The target is the transcriptional regulator MraZ from Mycoplasmatota.

Target sequence: MFGLVERKLDDKKRIILPSSLRDGLGSCFYLTLGFDGNAELRSKAEFEKYTSFIENLNMFDRNSRILRREILGKAVEIVLDSQARFIVPKNILDALSIQKEVVFIPVGSSVELWSKEKYDEYNSSYGADEIANIAQSLSGGNK

Starting minibinder: SLSPEEAFEEFLLSLVRQSGQWFEPDMAYLIYRIFKRYNPGFEATEEEFQAARERVREAYEAAQ

The predicted pose of the binder on its target:
């Protein structure tokens, strides 16, 4: 996997989007918080597919309104400037524990965004034995 | 009263029926985390979440 690209925040908390990712994401895309202390970036088209189920929910149902708020209301629209940079809001910097360096990782229909430090910690927590155990449990043969 | 697993299963099934769509695993997990946040005292394990999700997937596919 060599699509991983590192970048640094500048003094105004901006990040240059790697050129390899610009065609896929476009100049306007969406950021949502991920599950591992990371974020996920999606093009507008991919974000609309990811969230399409919300359009058909009953607006009078409290749970439907909660899902709309939590999924759509907390997504961040990112618009690149003329130098292909975007500002990372403070709440996202805090949630991702971003100090200075970030990592972009393309993972199919989305791109993961990590603090460099958190990615290294996450990556180092998986030894060969842990990977083998995960693969074994995924096979359904945990005997 | 329903167990936590049964409560989440009914919630997820309701969403599938309303939307007419099955959810990718990451969206199902996001829905679970949101459900947990808004239902204090909900104590389902990850295994219970996966079991409930799988039963809803089976029900959805059977209705296709």
């Amino acid at each position: 996997m060599f699509g991983l690209v590192e970048r640094k925040l500048d003094d105004k908390k901006r990040i240059i989007l790697p050129s390899s990712l610009r065609d896929g994401l476009g100049s306007c895309f969406y950021l949502t918080l991920g599950f591992d202390g990371n974020a996920e970036l999606r093009s507008k088209a991919e974000f609309e597919k990811y969230t399409s189920f919300i359009e058909n929910l009953n607006m009078f149902d409290r749970n439907s309104r909660i899902l709309r708020r939590e999924i759509l209301g907390k997504a961040v629209e990112i618009v690149l400037d003329s130098q292909a940079r975007f500002i990372v809001p403070k709440n996202i910097l805090d949630a991702l524990s971003i100090q200075k360096e970030v990592v972009f990782i393309p993972v199919g229909s989305s791109v993961e965004l990590w603090s460099k430090e958190k990615y290294d910690e996450y990556n180092s927590s998986y030894g060969a034995d842990e990977i083998a155990n995960i693969a074994q449990s995924l096979s359904g043969g945990n005997k | 009263s329903l167990s936590p697993e049964e409560a989440f299963e009914e919630f997820l099934l309701s969403l599938v029926r309303q939307s007419g769509q099955w959810f990718e695993p990451d969206m199902a997990y996001l829905i679970y985390r949101i459900f947990k946040r808004y239902n204090p005292g909900f104590e389902a394990t990850e295994e219970e979440f996966q079991a409930a999700r799988e039963r809803v997937r089976e029900a959805y596919e059977a209705a296709q």

All structures and binding outcomes described here are computed predictions, not measurements.

The first variant, I31R/R33E, scores far below the starting design, which serves as the reference, meaning the best design so far. In the binder's second helix, I31 rests against target F53 and R33 against target F35. The variant cannot be placed reliably on the target. A charge in a hydrophobic contact is a plausible cause, though the charge reversal at 33 may contribute.

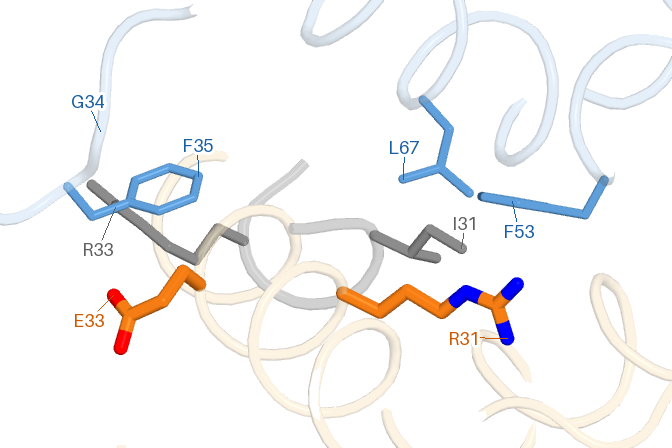
I31R/R33E near target F35, F53 and L67, with old side chains gray, new ones orange and target residues blue. These views use one predicted model apiece and draw its polar contacts as dashes; the discussion ignores those that don't recur across predictions.

With Q18L/R33M, predicted binding is weaker. Q18, in the binder's first helix, touches target L57 and hydrogen-bonds to the backbone of target N58, a bond that a leucine side chain cannot make. That may be the cost, but the variant's pose is uncertain and R33M also alters a contact with target F35.

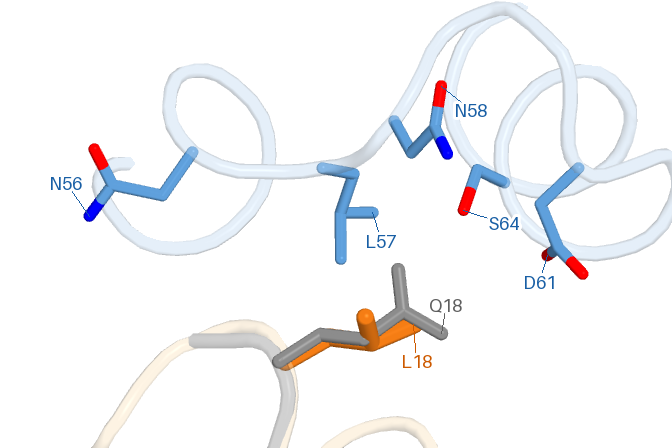
Q18L beside target L57, N58, D61 and S64.

R37P scores about level with the reference and is not kept. Binder R37 forms a salt bridge with target E70 but also sits near the positive target K74, and proline engages neither. Binder Y38 loses E70 too, while the binder's own F35 gains target N63, I66 and L67, so the gains and losses may cancel.

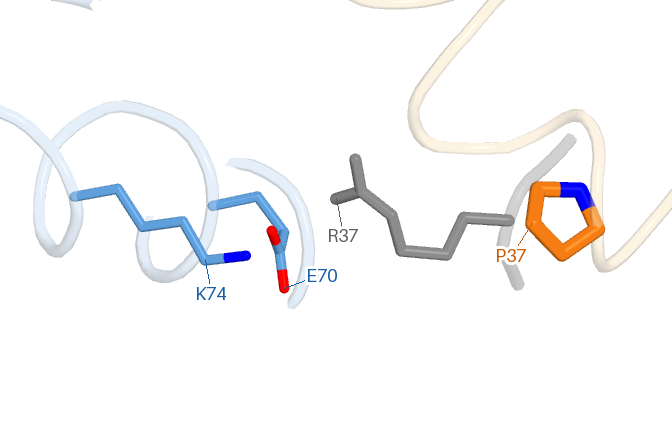
R37P with target E70 and K74.

Trimming a methyl group with I34V weakens predicted binding. Binder I34 reaches from the second helix to target L67, E70 and I71. Valine probably fills that space less well, although there is no dependable model of the complex to confirm it.

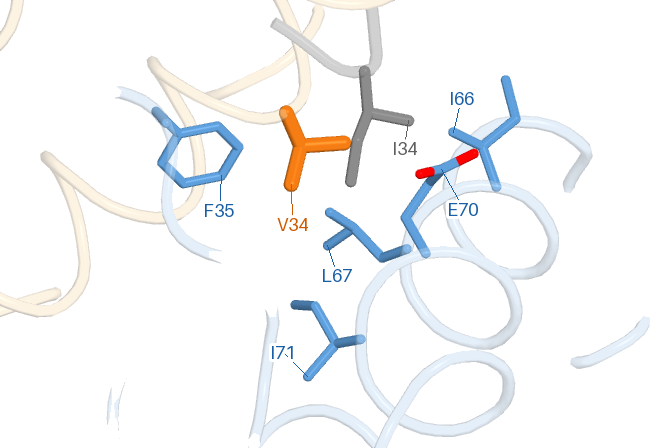
I34V among target L67, E70 and I71.

D26S scores above the reference and replaces it. Early in the binder's second helix, the aspartate touches target F35 and pairs with target R42, but lies close to the negative target E40. Serine instead hydrogen-bonds to target Y50, and binder Q21 adds packing against target S52. Shedding the repulsion and gaining a neutral bond apparently outweighs the lost salt bridge.

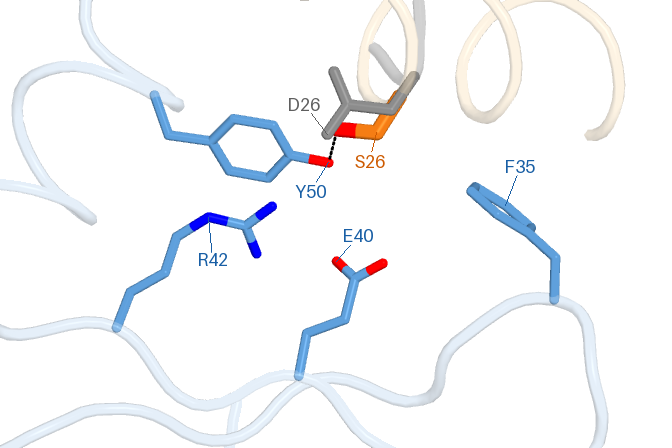
D26S with target F35, E40, R42 and Y50.

On this background, L15M/R33Y gives weaker predicted binding. Methionine keeps the leucine's partners, target L57 and L67, whereas tyrosine only grazes target F35. Binder Q18 gains hydrogen bonds to target D61 and S64, but binder Q21 lets go of target S52 and binder S26 loses its bond to target Y50. Either edit could be responsible.

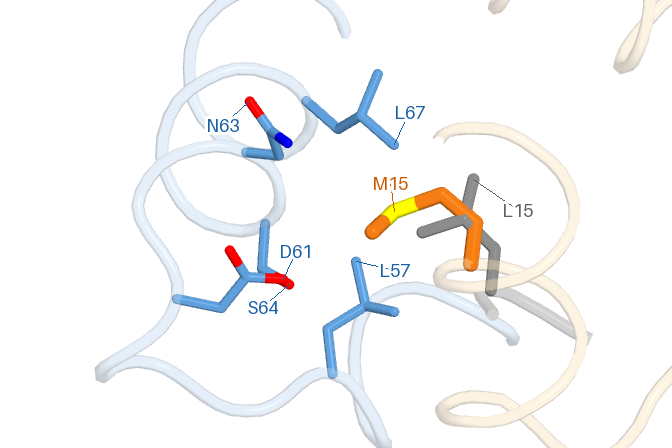
L15M near target L57, N63 and L67.

S19A alone scores far below the reference. At the end of the binder's first helix, S19 lies against target F53 and bonds through its backbone to target N56. Alanine could in principle do both, yet the variant finds no convincing pose, and these contacts do not explain why.

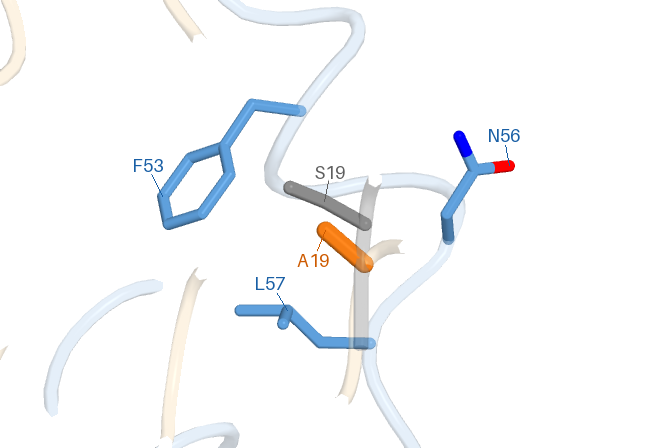
S19A with target F53, N56 and L57.

For S19A/P25L/R37K, predicted binding is much weaker. Here binder A19 preserves the serine's contacts, L25 makes no lasting contact, and K37 retains the salt bridge to target E70. The losses lie elsewhere, including the bond from binder S26 to target Y50 and the packing of binder I31 against target F53. Given its effect alone, S19A is the natural suspect.

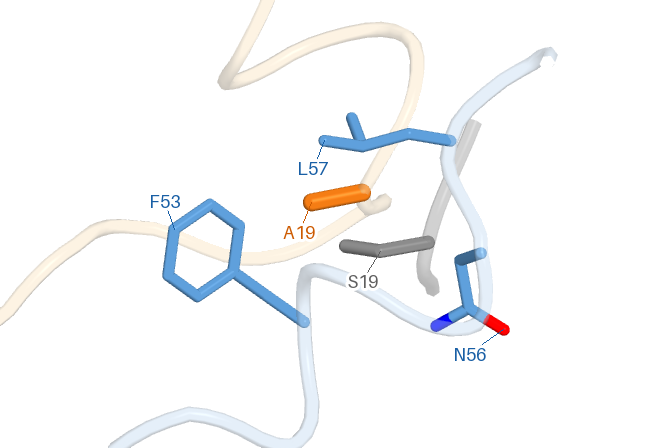
The S19A edit of this variant, beside target F53, N56 and L57.

L15T puts the design far below the reference. The smaller side chain in the first helix still touches target L67 but exchanges target L57 for F53. Binder Q18 gains a bond to target S64, while Q21, in the following loop, loses target S52 and F53. The loop may be poorly seated in this arrangement.

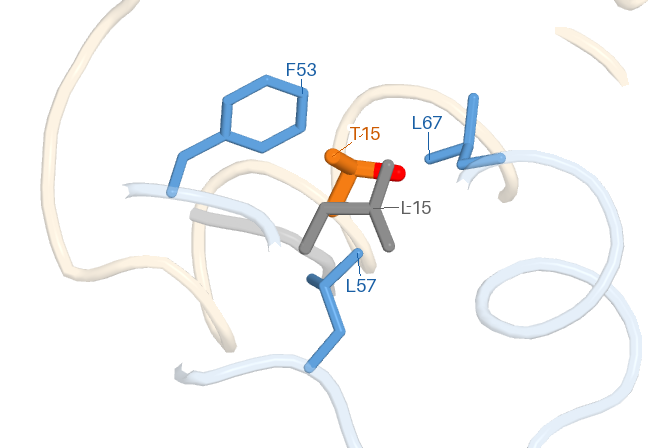
L15T among target F53, L57 and L67.

L15T/F23L strengthens predicted binding and becomes the reference. Binder T15 again touches target F53 and L67, and L23 in the loop meets F53 as the phenylalanine did. Binder Q18 now bonds to target D61 and S64, and binder I31 reaches L67, although binder S26 loses its bond to target Y50. Only F23L separates this variant from the previous one, so it is what makes T15 acceptable. Since both positions contact target F53, a smaller loop residue may let them settle around that ring together.

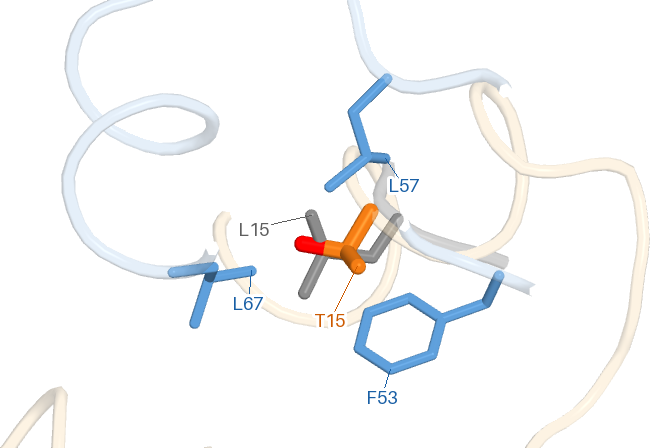
The L15T edit of the pair, with target F53, L57 and L67.

Next, L30Q/R37K/E46R scores above the reference, and all three edits carry forward. Binder position 30 leaves target F35 and I71 to touch target T32 and hydrogen-bond to the backbone of target L33. Binder K37 makes a salt bridge to target E70, which the arginine lacks in the outgoing reference. In the binder's third helix, where E46 has no stable partner, R46 lies against target F35 and pairs with target D36. Binder S26 also bonds to target R42 and Y50. Each change is chemically sensible, but their shares cannot be separated here.

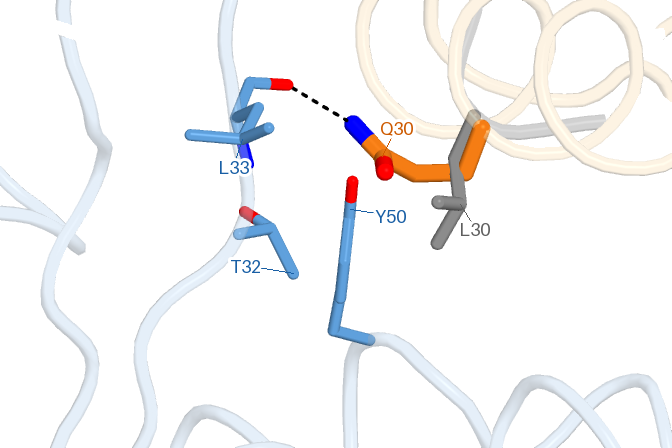
L30Q near target T32, L33 and Y50, with the old binder superposed on the new pose.

Adding S19A/P25L yields stronger predicted binding and a new reference. Binder A19 keeps target F53 and the backbone bond to target N56, L25 just brushes target F35 and N142, and binder Q50 comes onto F35. Both edits belonged to a much poorer variant earlier, so their effect seems to depend on the surrounding interface. The small contact changes do not show which one helps.

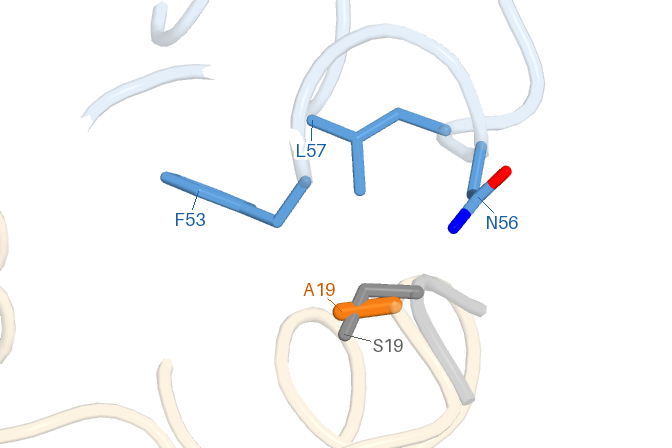
The S19A edit of the pair, next to target F53, N56 and L57.

A19F/R33I/R57Y scores far below the reference. Binder F19 still touches target F53 but loses the backbone bond to target N56, perhaps because its bulk displaces the helix end. Binder position 33 shifts from target L33 to F35, and binder Y57 has no steady partner. Binder E24, Y29 and F49 lose contact with target Y50, G34 and F35 respectively, a broad disturbance that cannot be assigned to one edit.

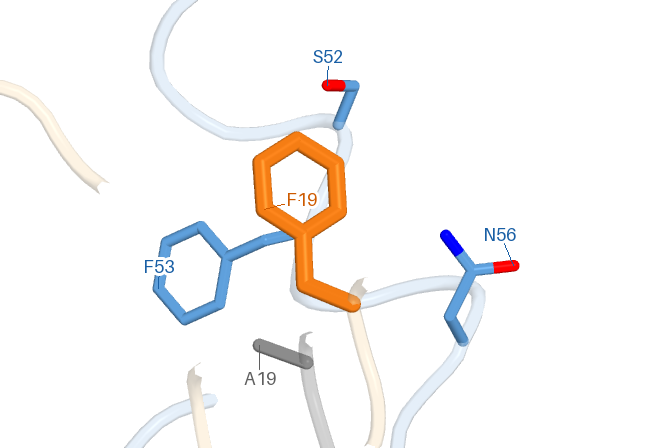
A19F beside target S52, F53 and N56.

With T15F/Q18F/Q50W, predicted binding is far weaker. Binder F15 trades target F53 for L57 and N63, and binder F18 gives up the glutamine's hydrogen bonds to target N58, D61 and S64. Binder W50 leaves target F35 and only skims target N142. Binder F11 and I31 also lose target L67, suggesting that the added rings disrupt an already close fit.

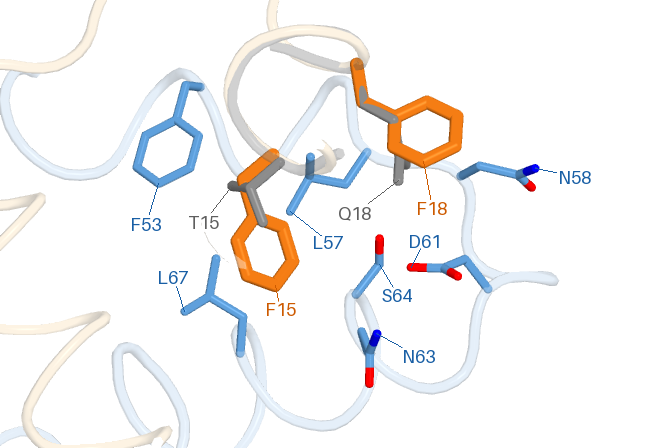
T15F/Q18F among target F53, L57, N58, D61, S64 and L67.

L25M/R46D scores far below the reference. Binder position 25 is marginal to the interface with either side chain. At 46, aspartate forfeits the arginine's salt bridge to target D36, its packing against target F35 and its hydrogen bond to that residue's backbone. Binder F49 and Q50 come off F35 as well, so R46D is the likelier cause.

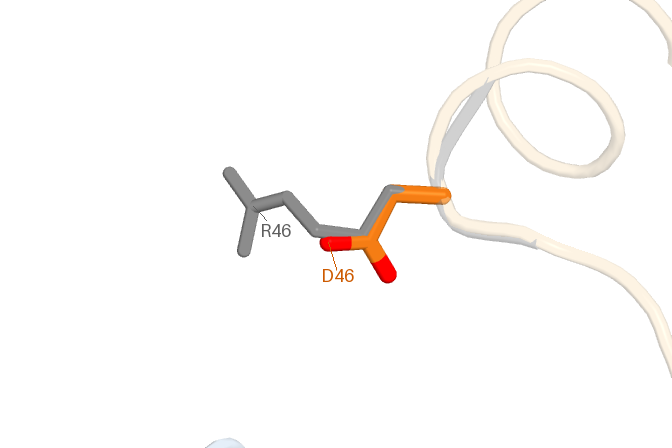
R46D with the old binder superposed on the new pose and no target residue near enough to draw.

T15I/E24P weakens predicted binding. Isoleucine touches target F53 and L67 just as threonine does, while proline in the binder's loop keeps only a trace of the glutamate's contact with target Y50. That loss or a stiffer loop could account for the result, but T15I cannot be ruled out.

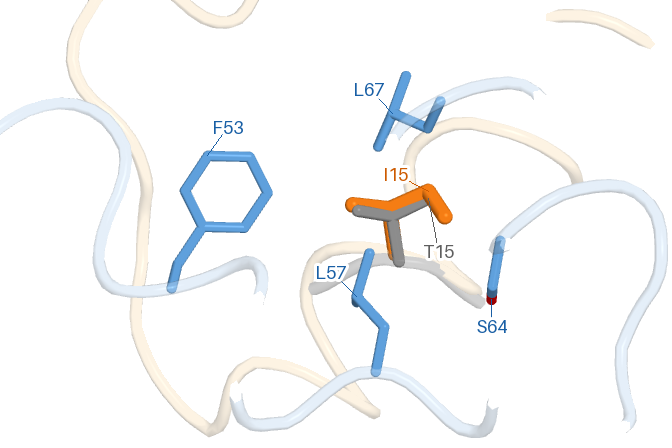
T15I with target F53, L57, S64 and L67.

The single edit L23S scores far below the reference. It replaces the loop's hydrophobic contact on target F53 with a small polar group, and no trustworthy pose emerges. As both phenylalanine and leucine reach that ring, the position probably needs enough nonpolar surface to cover it.

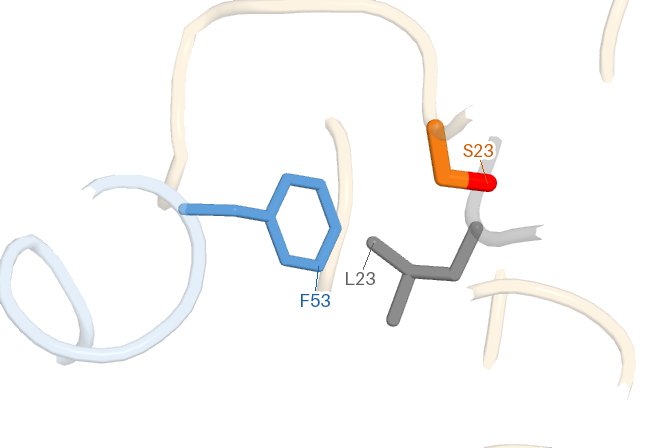
L23S beside target F53.

After R46F, predicted binding is much weaker. Phenylalanine might be expected to stack with target F35, but it makes no stable contact, and binder F49 loses that ring too. The arginine's salt bridge to target D36 and its bond to the target backbone seem to hold the third helix in a way that hydrophobic bulk cannot.

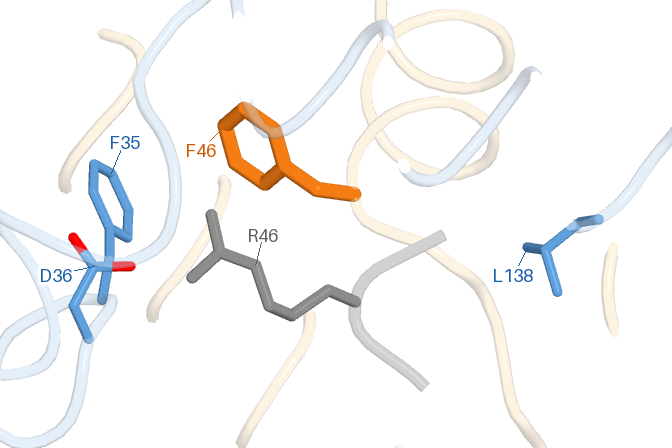
R46F with target F35, D36 and L138.

I31R by itself scores far below the reference. Binder I31 now rests on target L67, and with arginine the binder has no well-defined placement. This supports the idea that a charge is unwelcome on this hydrophobic face, as the first variant suggested.

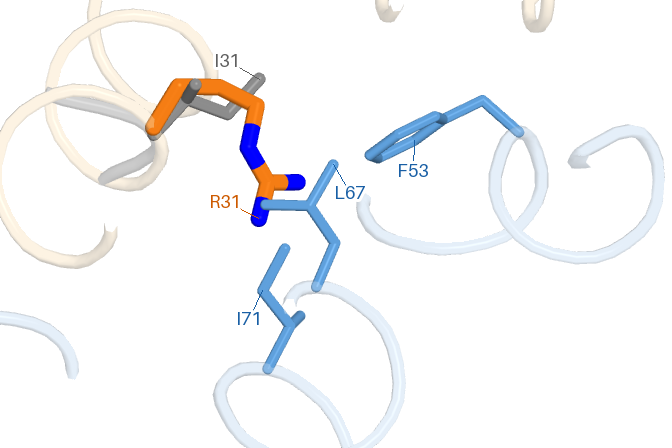
I31R near target F53, L67 and I71, with the variant superposed on the earlier design's pose.

The best design overall carries L15T/S19A/F23L/P25L/D26S/L30Q/R37K/E46R. It scores far above the start, and its interface is predicted with confidence.

Final sequence: SLSPEEAFEEFLLSTVRQAGQWLELSMAYQIYRIFKKYNPGFEATREEFQAARERVREAYEAAQ

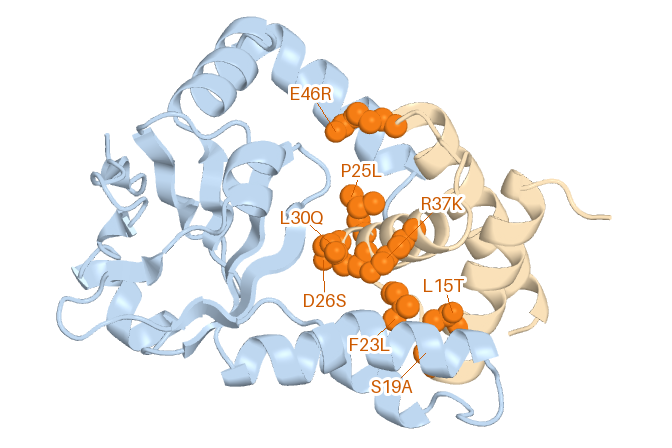
The final complex, with the target pale blue, the binder pale orange and side chains that differ from the start as orange spheres.

The predictions favor a binder that covers the target's hydrophobic F53, L67 and I71 with closely fitted side chains, here F11, T15, A19, L23, M27, I31 and I34. Isoleucine is preferred to valine at 34, and positions 23 and 31 do best staying nonpolar. The small residues are conditional: T15 is favored with L23 but not F23, and A19 appears in an improvement only alongside L25 in the remodelled interface.

Around that core, the models favor specific polar partners. Binder Q18 bonds to target N58, D61 and S64, a small neutral S26 to target R42 and Y50, and Q30 to the backbone of target L33, while binder K37 and Y38 meet target E70. Arginine at binder position 46 engages target F35 and D36, with binder Y29, F49 and Q50 gathered around the same ring. The changes to avoid, by these predictions, are a charge at 31, a small polar residue at 23, an acid at 26, an acidic or aromatic replacement at 46 and, less certainly because they come only in combinations, bulky rings at 15, 18 and 19.